Reading the interface between a minibinder and a four helix bundle protein

The starting design was an 89-residue helical minibinder that laid its first two helices, and the loop between them, against a four helix bundle protein from Eubacteriales. All structures were computed, and every verdict on binding came from a prediction about the interface rather than a measurement.

Target sequence: MAVYKSRRKDAAAQFVADARELRKATVRIARKFPASYKYVTTGPLLQLASEVYMNALKGNSIYVHKDMSERDYELRHRYLAAATASADALLGEITFCYELVDDGNNFFRNKEEYERTFQTWTTLANNALSRLRGVMDSDKRRWNGYMRDRKAKTP

Starting binder sequence: SGKVSKKEEKKLAEELKNFVKEQKEFLELLLKGGFSKEELREVVEDSKKDLEEFVKKKAPKSKKLKKLKKKLEKALEKKLEKVKKKMDQ

A model of the two together, with the target as the first chain:
């Protein structure tokens, strides 16, 4: 049924989509920071967001299937682990920025907008982090199953 | 009165200039970070929207600030084209 195939395809791409949305949000939000933040934190924020997305893309390029080599499994895991580490670090940087940024920039209207912006940004970071961890857990379960099946077929 | 003082108008002009300077620097950071031309265009369009909103809210009847806004929008476009040219090298 086309519905099942469509849902599986969407689920398989979701961690990349979450990473992409996080990168887009990071650009949009960091652009509004005061100049003092741009030179101290903005570069790191952009780099971390890019690392999440690029490593998610690299990991996604390696399919998990029953005949995959151990080398390919480990390479995919390494990319996804790197994306996860960068997402975790990005969440930490977002928190740090929240603690230091005041709303004195004339292009931030009020405290409510500031709070909502950081809440949305934190949510996107947590979504990406949670999704990446879930994919790695699923990959590990599939890999372990494949290894058990291979042993059963090769007495 | 719907006019802002000359002192306030000068302050708002400096804020507009500083904002655009910061946006130009941000475009350089995006270039260094390997972001796409589409993403850079989006930043420029968002920056123009912010300039429009700022003038509309702070000094809607200031002809001087409206003229400055248009000049700054052109500066953003010029910077974008310069950065895009670097991306092609």
């Amino acid at each position: 049924m086309a519905v099942y195939k469509s849902r599986r395809k969407d689920a398989a791409a979701q961690f990349v989509a979450d990473a992409r949305e996080l990168r887009k949000a990071t650009v949009r939000i960091a652009r509004k920071f005061p100049a003092s933040y741009k030179y101290v934190t903005t570069g790191p924020l952009l780099q971390l967001a890019s690392e999440v997305y690029m490593n998610a893309l690299k990991g996604n390029s390696i399919y998990v299937h029953k005949d995959m080599s151990e080398r390919d499994y480990e390479l995919r895991h390494r990319y996804l682990a790197a994306a996860t580490a960068s997402a975790d670090a990005l969440l930490g940087e977002i928190t740090f920025c929240y603690e230091l940024v005041d709303d004195g920039n004339n292009f931030f209207r009020n405290k409510e907008e500031y709070e909502r912006t950081f809440q949305t940004w934190t949510t996107l970071a947590n979504n990406a982090l949670s999704r990446l961890r879930g994919v790695m857990d699923s990959d590990k379960r599939r890999w372990n199953g494949y290894m058990r099946d291979r042993k059963a077929k090769t007495p | 009165s719907g006019k802002v003082s000359k002192k306030e108008e000068k302050k708002l002009a400096e804020e507009l200039k500083n904002f655009v300077k910061e946006q130009k620097e941000f475009l350089e950071l995006l270039l260094k970070g390997g972001f796409s031309k589409e993403e850079l265009r989006e930043v420029v369009e968002d920056s123009k929207k912010d300039l429009e909103e700022f003038v509309k809210k702070k000094a809607p009847k200031s002809k001087k600030l409206k003229k400055l806004k248009k000049k700054l929008e052109k500066a953003l476009e010029k910077k974008l084209e310069k950065v895009k040219k670097k991306m092609d090298q």

The binder's F26, L29, L30 and F35 covered a largely nonpolar patch around the target's V27, T42 and L46. Nearby, its E39, D50 and E53 paired with target arginines, while its F19 and F54 met the target's F107. This design served as the initial running best.

The first variant combined E25Q, L30I, E39Y and D50P. The binder's E25 had no steady contact, L30 lay against target V27 and L46, E39 paired with target R23, and D50 paired with target R31 and touched F107. Predicted affinity declined sharply, and no reliable pose emerged. A proline within helix 2 and the removal of two salt bridges were plausible causes, though neither was isolated.

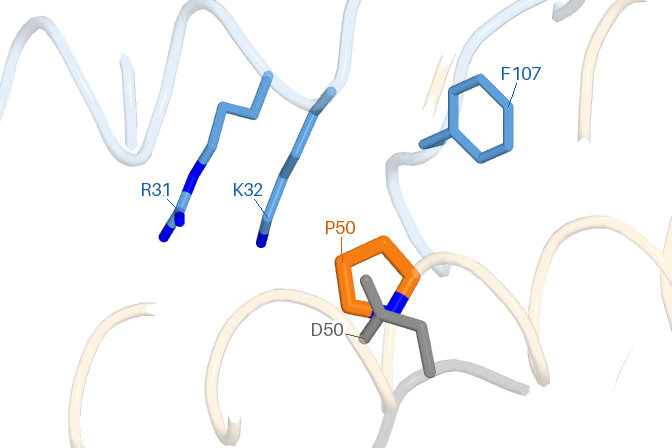
D50P near target R31, K32 and F107, with the old side chain in gray, the new one in orange and target residues in blue. Only one of the repeated predictions is pictured each time, with dashes for its possible hydrogen bonds; the discussion ignores those that don't recur across predictions.

Next came F19M, L29F and L30I, all in helix 1, where the old residues touched target F107, T42, and V27 with L46, respectively. The modelled grip loosened, and the binder's placement became uncertain. All three replacements were hydrophobic, which suggested that shape mattered as well as greasiness.

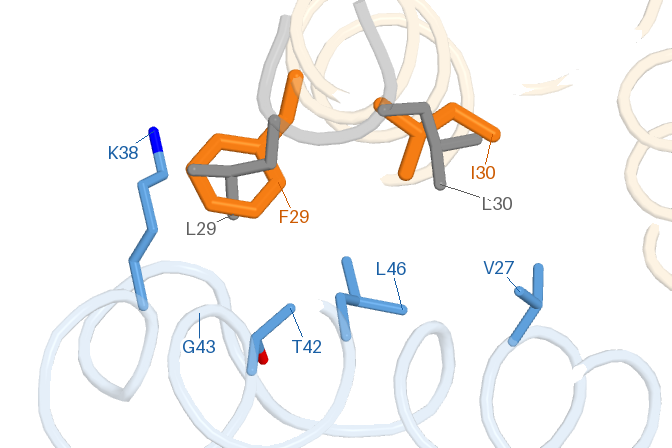
L29F and L30I near target V27, T42 and L46.

F19W, E39Q and E53R altered a contact with target F107 and salt bridges to target R23 and R109. Together they hurt predicted binding, leaving no dependable pose. Removing two acids and adding a base probably suited this positively charged surface poorly, although the bulkier tryptophan could also have contributed.

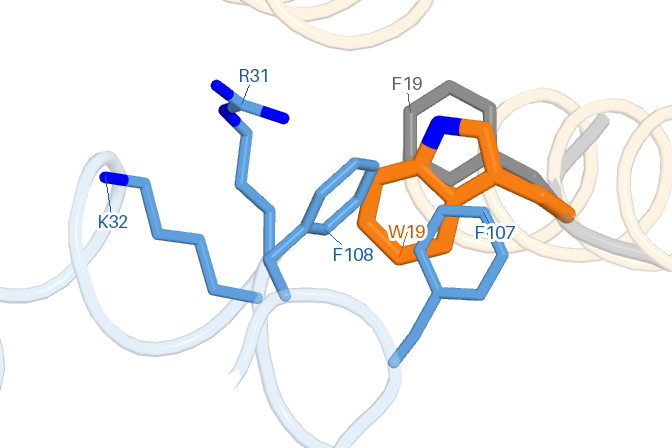
F19W near target R31, F107 and F108.

L16R, L29V, G34N and E53A were tried together. The binder's L16 had no steady contact, L29 rested on target T42, G34 grazed target R23, and E53 paired with target R109. The computed hold became much looser. Without a trustworthy pose, the loss could not be traced to any one edit.

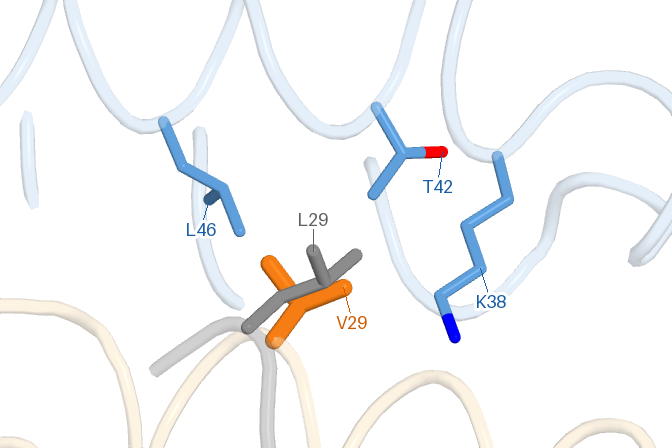
L29V near target K38, T42 and L46.

E22D shortened a helix 1 acid that touched target A35 and hydrogen bonded to its backbone. Predicted affinity stayed where it was. The aspartate kept both interactions and also touched target P34, so either length of acid appeared to fit. The edit was not kept at this stage.

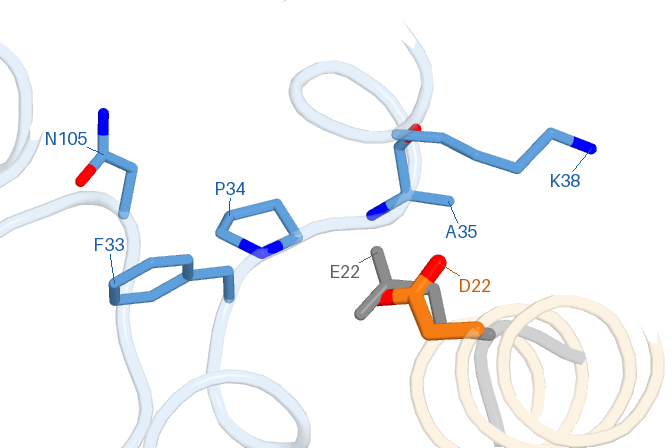
E22D near target P34, A35 and K38.

E39D, V43L and E53R changed helix 2 residues that met target R23, R31 and R109, respectively. The variant behaved as a weaker binder in the prediction, and its pose shifted. The binder's D39 now paired with target R20 and K24, L43 still touched target R31, and R53 sat close to the like charges of target K32 and R109. Some contacts formed elsewhere, but binder F26 lost target V27 and binder L29 lost target T42. Repulsion may have helped displace the binder.

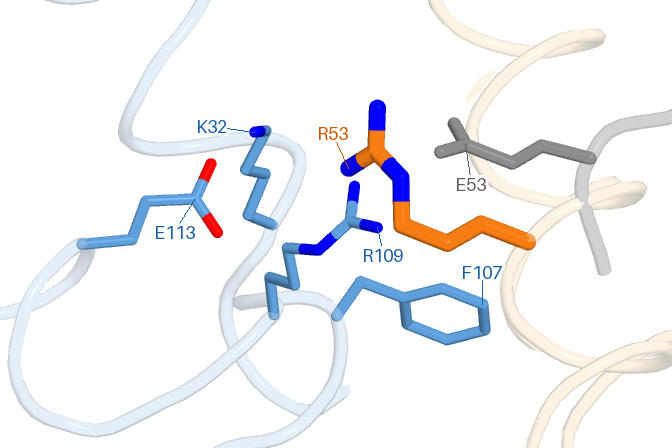
E53R near target K32, F107 and R109.

Q23R replaced a binder glutamine that lay against target R31 and hydrogen bonded to both its side chain and its backbone. Predicted affinity declined steeply, and no convincing pose remained. This single edit likely forced a long, positively charged side chain against another.

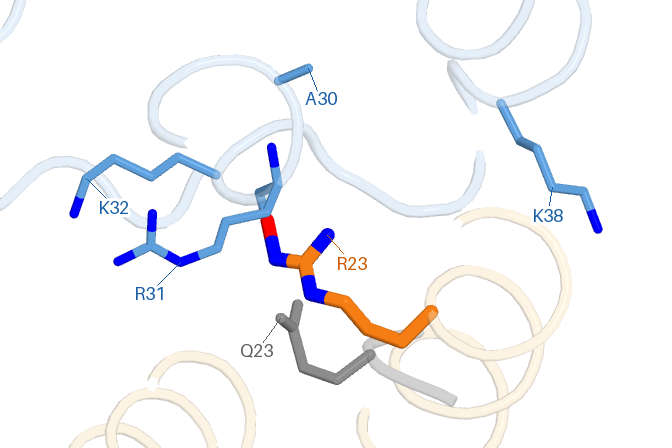
Q23R near target A30, R31 and K32.

L29K replaced the binder leucine resting on target T42. The modelled grip loosened, and the docking was unresolved. The lysine may have disturbed the packing while bringing a positive charge near target K38.

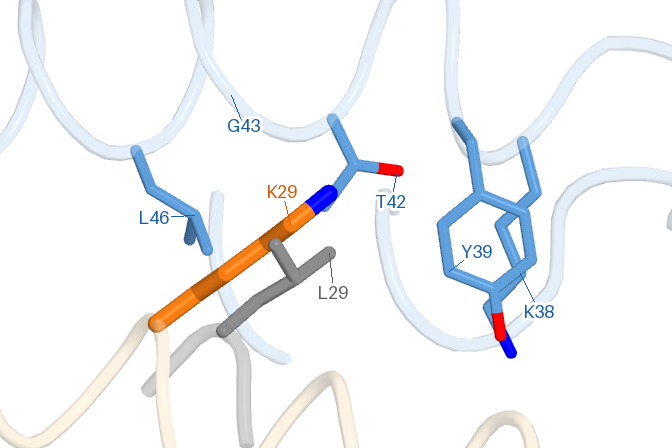
L29K near target K38, T42 and L46.

F54I exchanged a helix 2 ring that touched target F107 for a smaller, branched side chain. It neither helped nor hurt predicted binding and was set aside. The isoleucine made no steady contact, and binder Q23 lost its bond to the backbone of target R31. Neither interaction seemed essential.

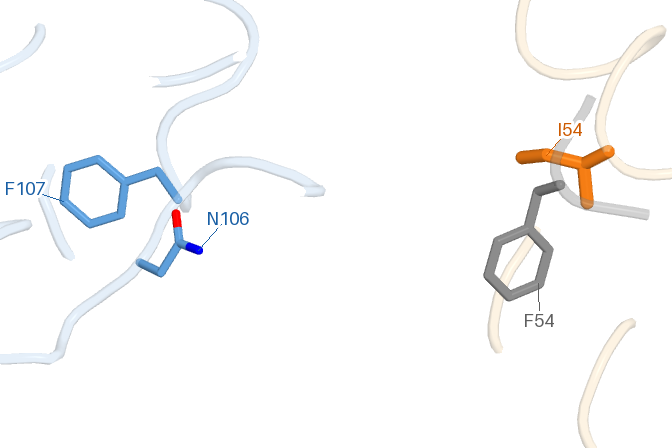
F54I near target N106 and F107.

F35Y added a hydroxyl to the binder's loop phenylalanine, which lay against target R23, V27 and L46. It left the computed hold tighter, and the variant became the running best. The tyrosine kept those contacts, reached target S50, and hydrogen bonded to the backbone at target L46 and S50. The hydroxyl probably supplied a polar anchor without sacrificing the ring's packing.

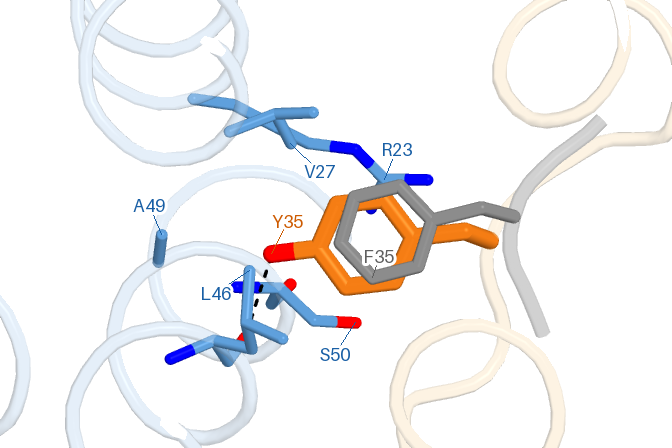
F35Y near target R23, V27, L46 and S50.

K82E reversed a charge on the binder's third helix, at a position with no steady target contact. Predicted affinity stayed where it was, and the edit was dropped. The glutamate also made no steady contact. Binder Y35 lost its bond to target S50, suggesting that this particular bond was dispensable.

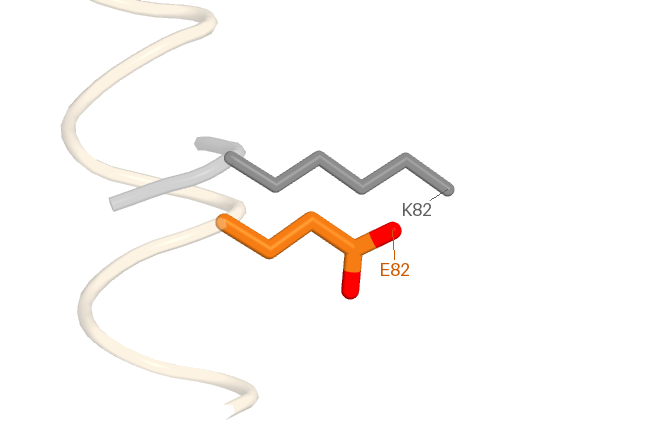
K82E, with no target residue close enough to be drawn.

L29Y, G33N and D50E followed. In the running best, binder L29 touched target K38, T42 and L46, the backbone of binder G33 bonded to target S50, and binder D50 paired with target R31. The variant behaved as a poorer binder in the model. Y29 lost target K38, N33 added packing on target L46 and Q47, and E50 kept the salt bridge, while binder Y35 lost its bond to target S50. These mixed changes did not clearly explain the decline.

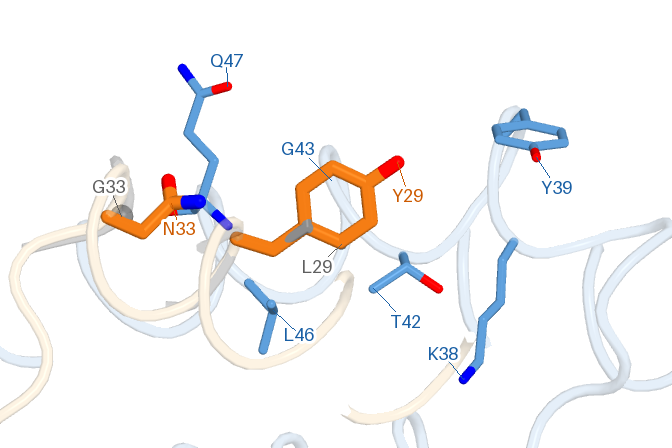
L29Y and G33N near target K38, T42, L46 and Q47.

Y35R replaced the loop tyrosine that spanned target R23, V27, L46 and S50 and bonded to the target's backbone. Predicted affinity declined greatly, with no credible pose. Arginine presumably could not reproduce the ring's fit, and it put a positive charge beside target R23.

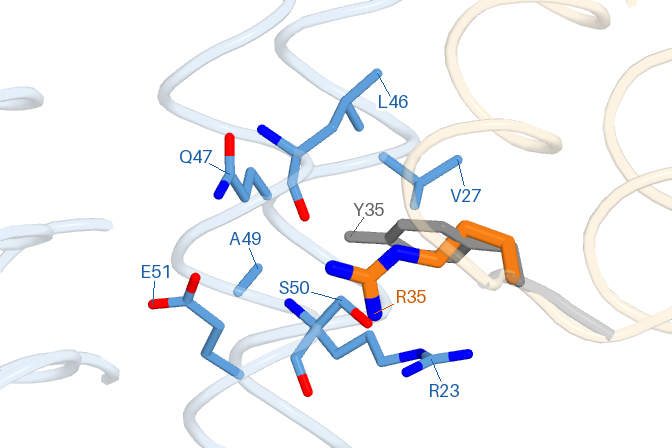
Y35R laid onto the earlier design's pose, near target R23, V27, L46 and S50.

L29N put a small amide in place of the leucine touching target K38, T42 and L46. The modelled grip loosened. The asparagine only brushed target T42, G43 and L46. Elsewhere, binder F19 gained contact with target F107 and binder Y35 lost its bond to target S50. The side chain was probably too short to pack well or reach target K38.

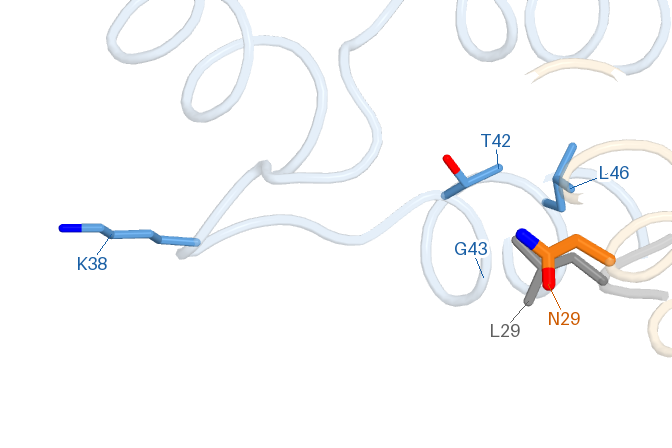
L29N near target K38, T42, G43 and L46.

E25K, F26M and L30N were then combined. Binder E25 now paired with target K38, F26 nestled among target V27, A30, R31, T42 and L46, and L30 covered target V27 and L46. The edits hurt predicted binding badly, and no pose could be trusted. Charge reversal and poorer filling of the nonpolar patch were both plausible causes.

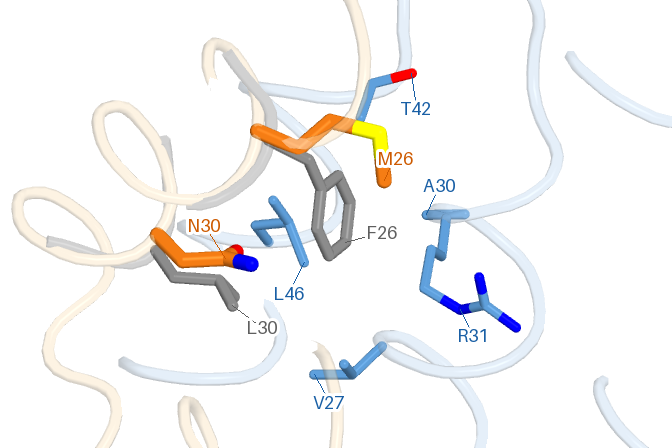
F26M and L30N laid onto the earlier design's pose, near target V27, A30, T42 and L46.

Q23N, L29E and G33H came next. Binder Q23 touched and hydrogen bonded to target R31, L29 lay against target K38, T42 and L46, and G33 bonded through its backbone to target S50. The edits left the computed hold tighter, and all three entered the running best. N23 kept a hydrogen bond to target R31, E29 touched target K38 and L46, and H33 kept the backbone bond while packing on target G43, L46 and Q47. An acid near a lysine and added surface from the histidine could both have helped. Because asparagine at binder position 33 had also added packing in a variant predicted to be weaker, that packing alone was no guarantee.

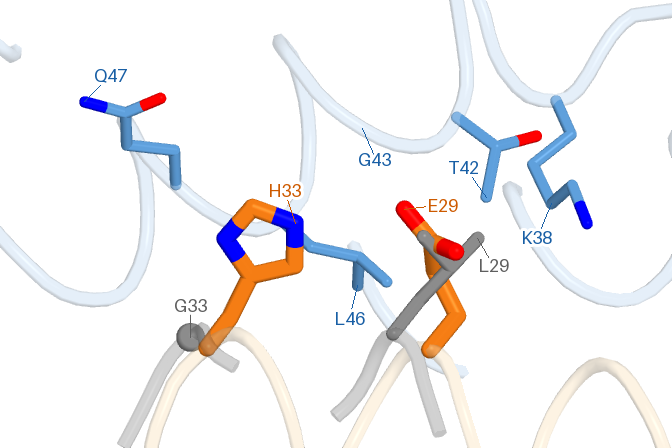
L29E and G33H near target K38, G43, L46 and Q47.

E22D, F26R, E39L and E42D were tested as a group. Binder E22 touched target A35, F26 sat in the central patch, E39 paired with target R23, and E42 grazed target R28. Predicted affinity fell sharply, and the model found no reliable placement. Since E22D had been tolerated alone, suspicion fell mainly on placing arginine in the nonpolar patch and removing the salt bridge.

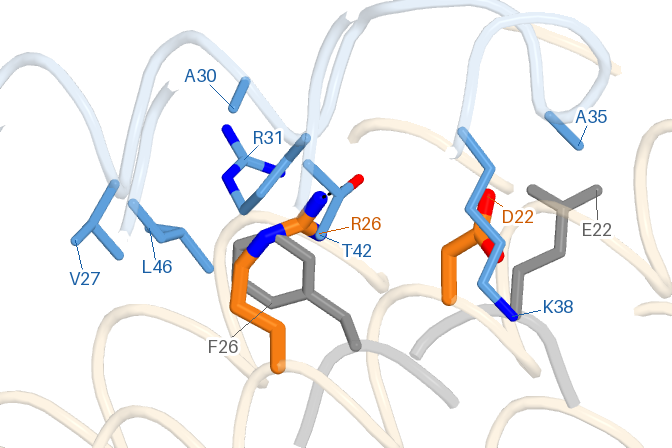
F26R and E22D near target V27, R31, A35 and L46.

E22D was also combined with D46L, K57R and K71E. Binder E22 touched target A35, D46 grazed target R31, and neither lysine had a steady contact. The variant behaved as an improved binder in the prediction, and all four edits were carried forward. D22 touched target P34 and A35 and bonded to the latter's backbone. The binder's new L46 lay against target R28 and R31, R57 bonded to the backbone of target N106, and E71 made no steady contact. Binder F19 and F54 regained target F107, while binder N23 lost its bond to target R31. Leucine against the arginines' nonpolar stems and the longer reach of R57 were plausible contributors, though neither was tested alone.

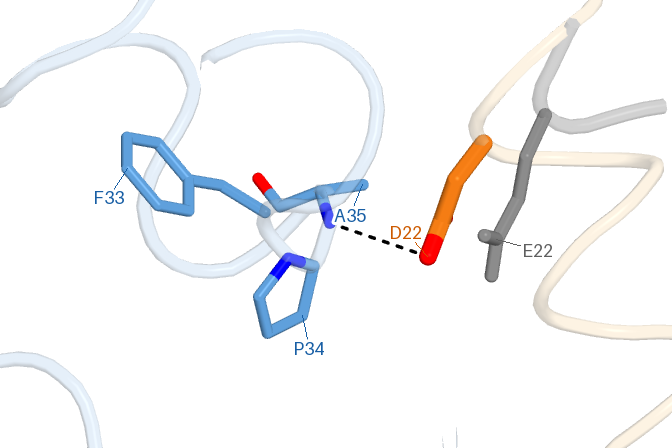
E22D near target F33, P34 and A35.

That variant was the best overall, with a confidently modelled interface and far stronger predicted binding than the start. It carried E22D, Q23N, L29E, G33H, F35Y, D46L, K57R and K71E.

Final binder sequence: SGKVSKKEEKKLAEELKNFVKDNKEFLEELLKHGYSKEELREVVELSKKDLEEFVKRKAPKSKKLKKLKKELEKALEKKLEKVKKKMDQ

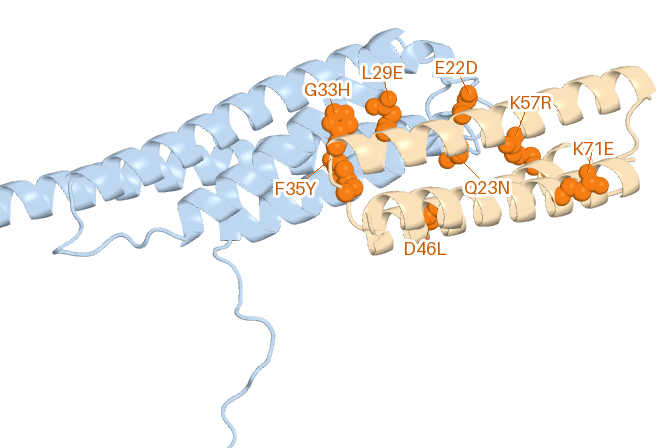
The final complex, with the target in pale blue, the binder in pale orange and side chains that differ from the start as orange spheres.

Overall, the predictions favored a snug nonpolar center over the target's V27, T42 and L46, supplied by the binder's F26, L30 and Y35. Tyrosine at 35, able both to pack and to hydrogen bond, was the only predicted gain tied to a single edit. F26 and L30 were changed only in combinations, all predicted to be weaker. Around this center, the favored design placed acids at binder positions 25 and 29 for target K38, and at 39, 42 and 50 for target R23, R28 and R31. It also had histidine at 33, leucine at 46 and arginine at 57, each supported only as part of a group. Binder position 22 accepted either acid, and 54 did not need its ring.

The predictions disfavored positive charges facing the target's own, most clearly at binder positions 23, 29 and 35, and a short amide at 29. With less certainty, they also argued against arginine at 26 or 53, removal of the acid at 39, and proline within helix 2.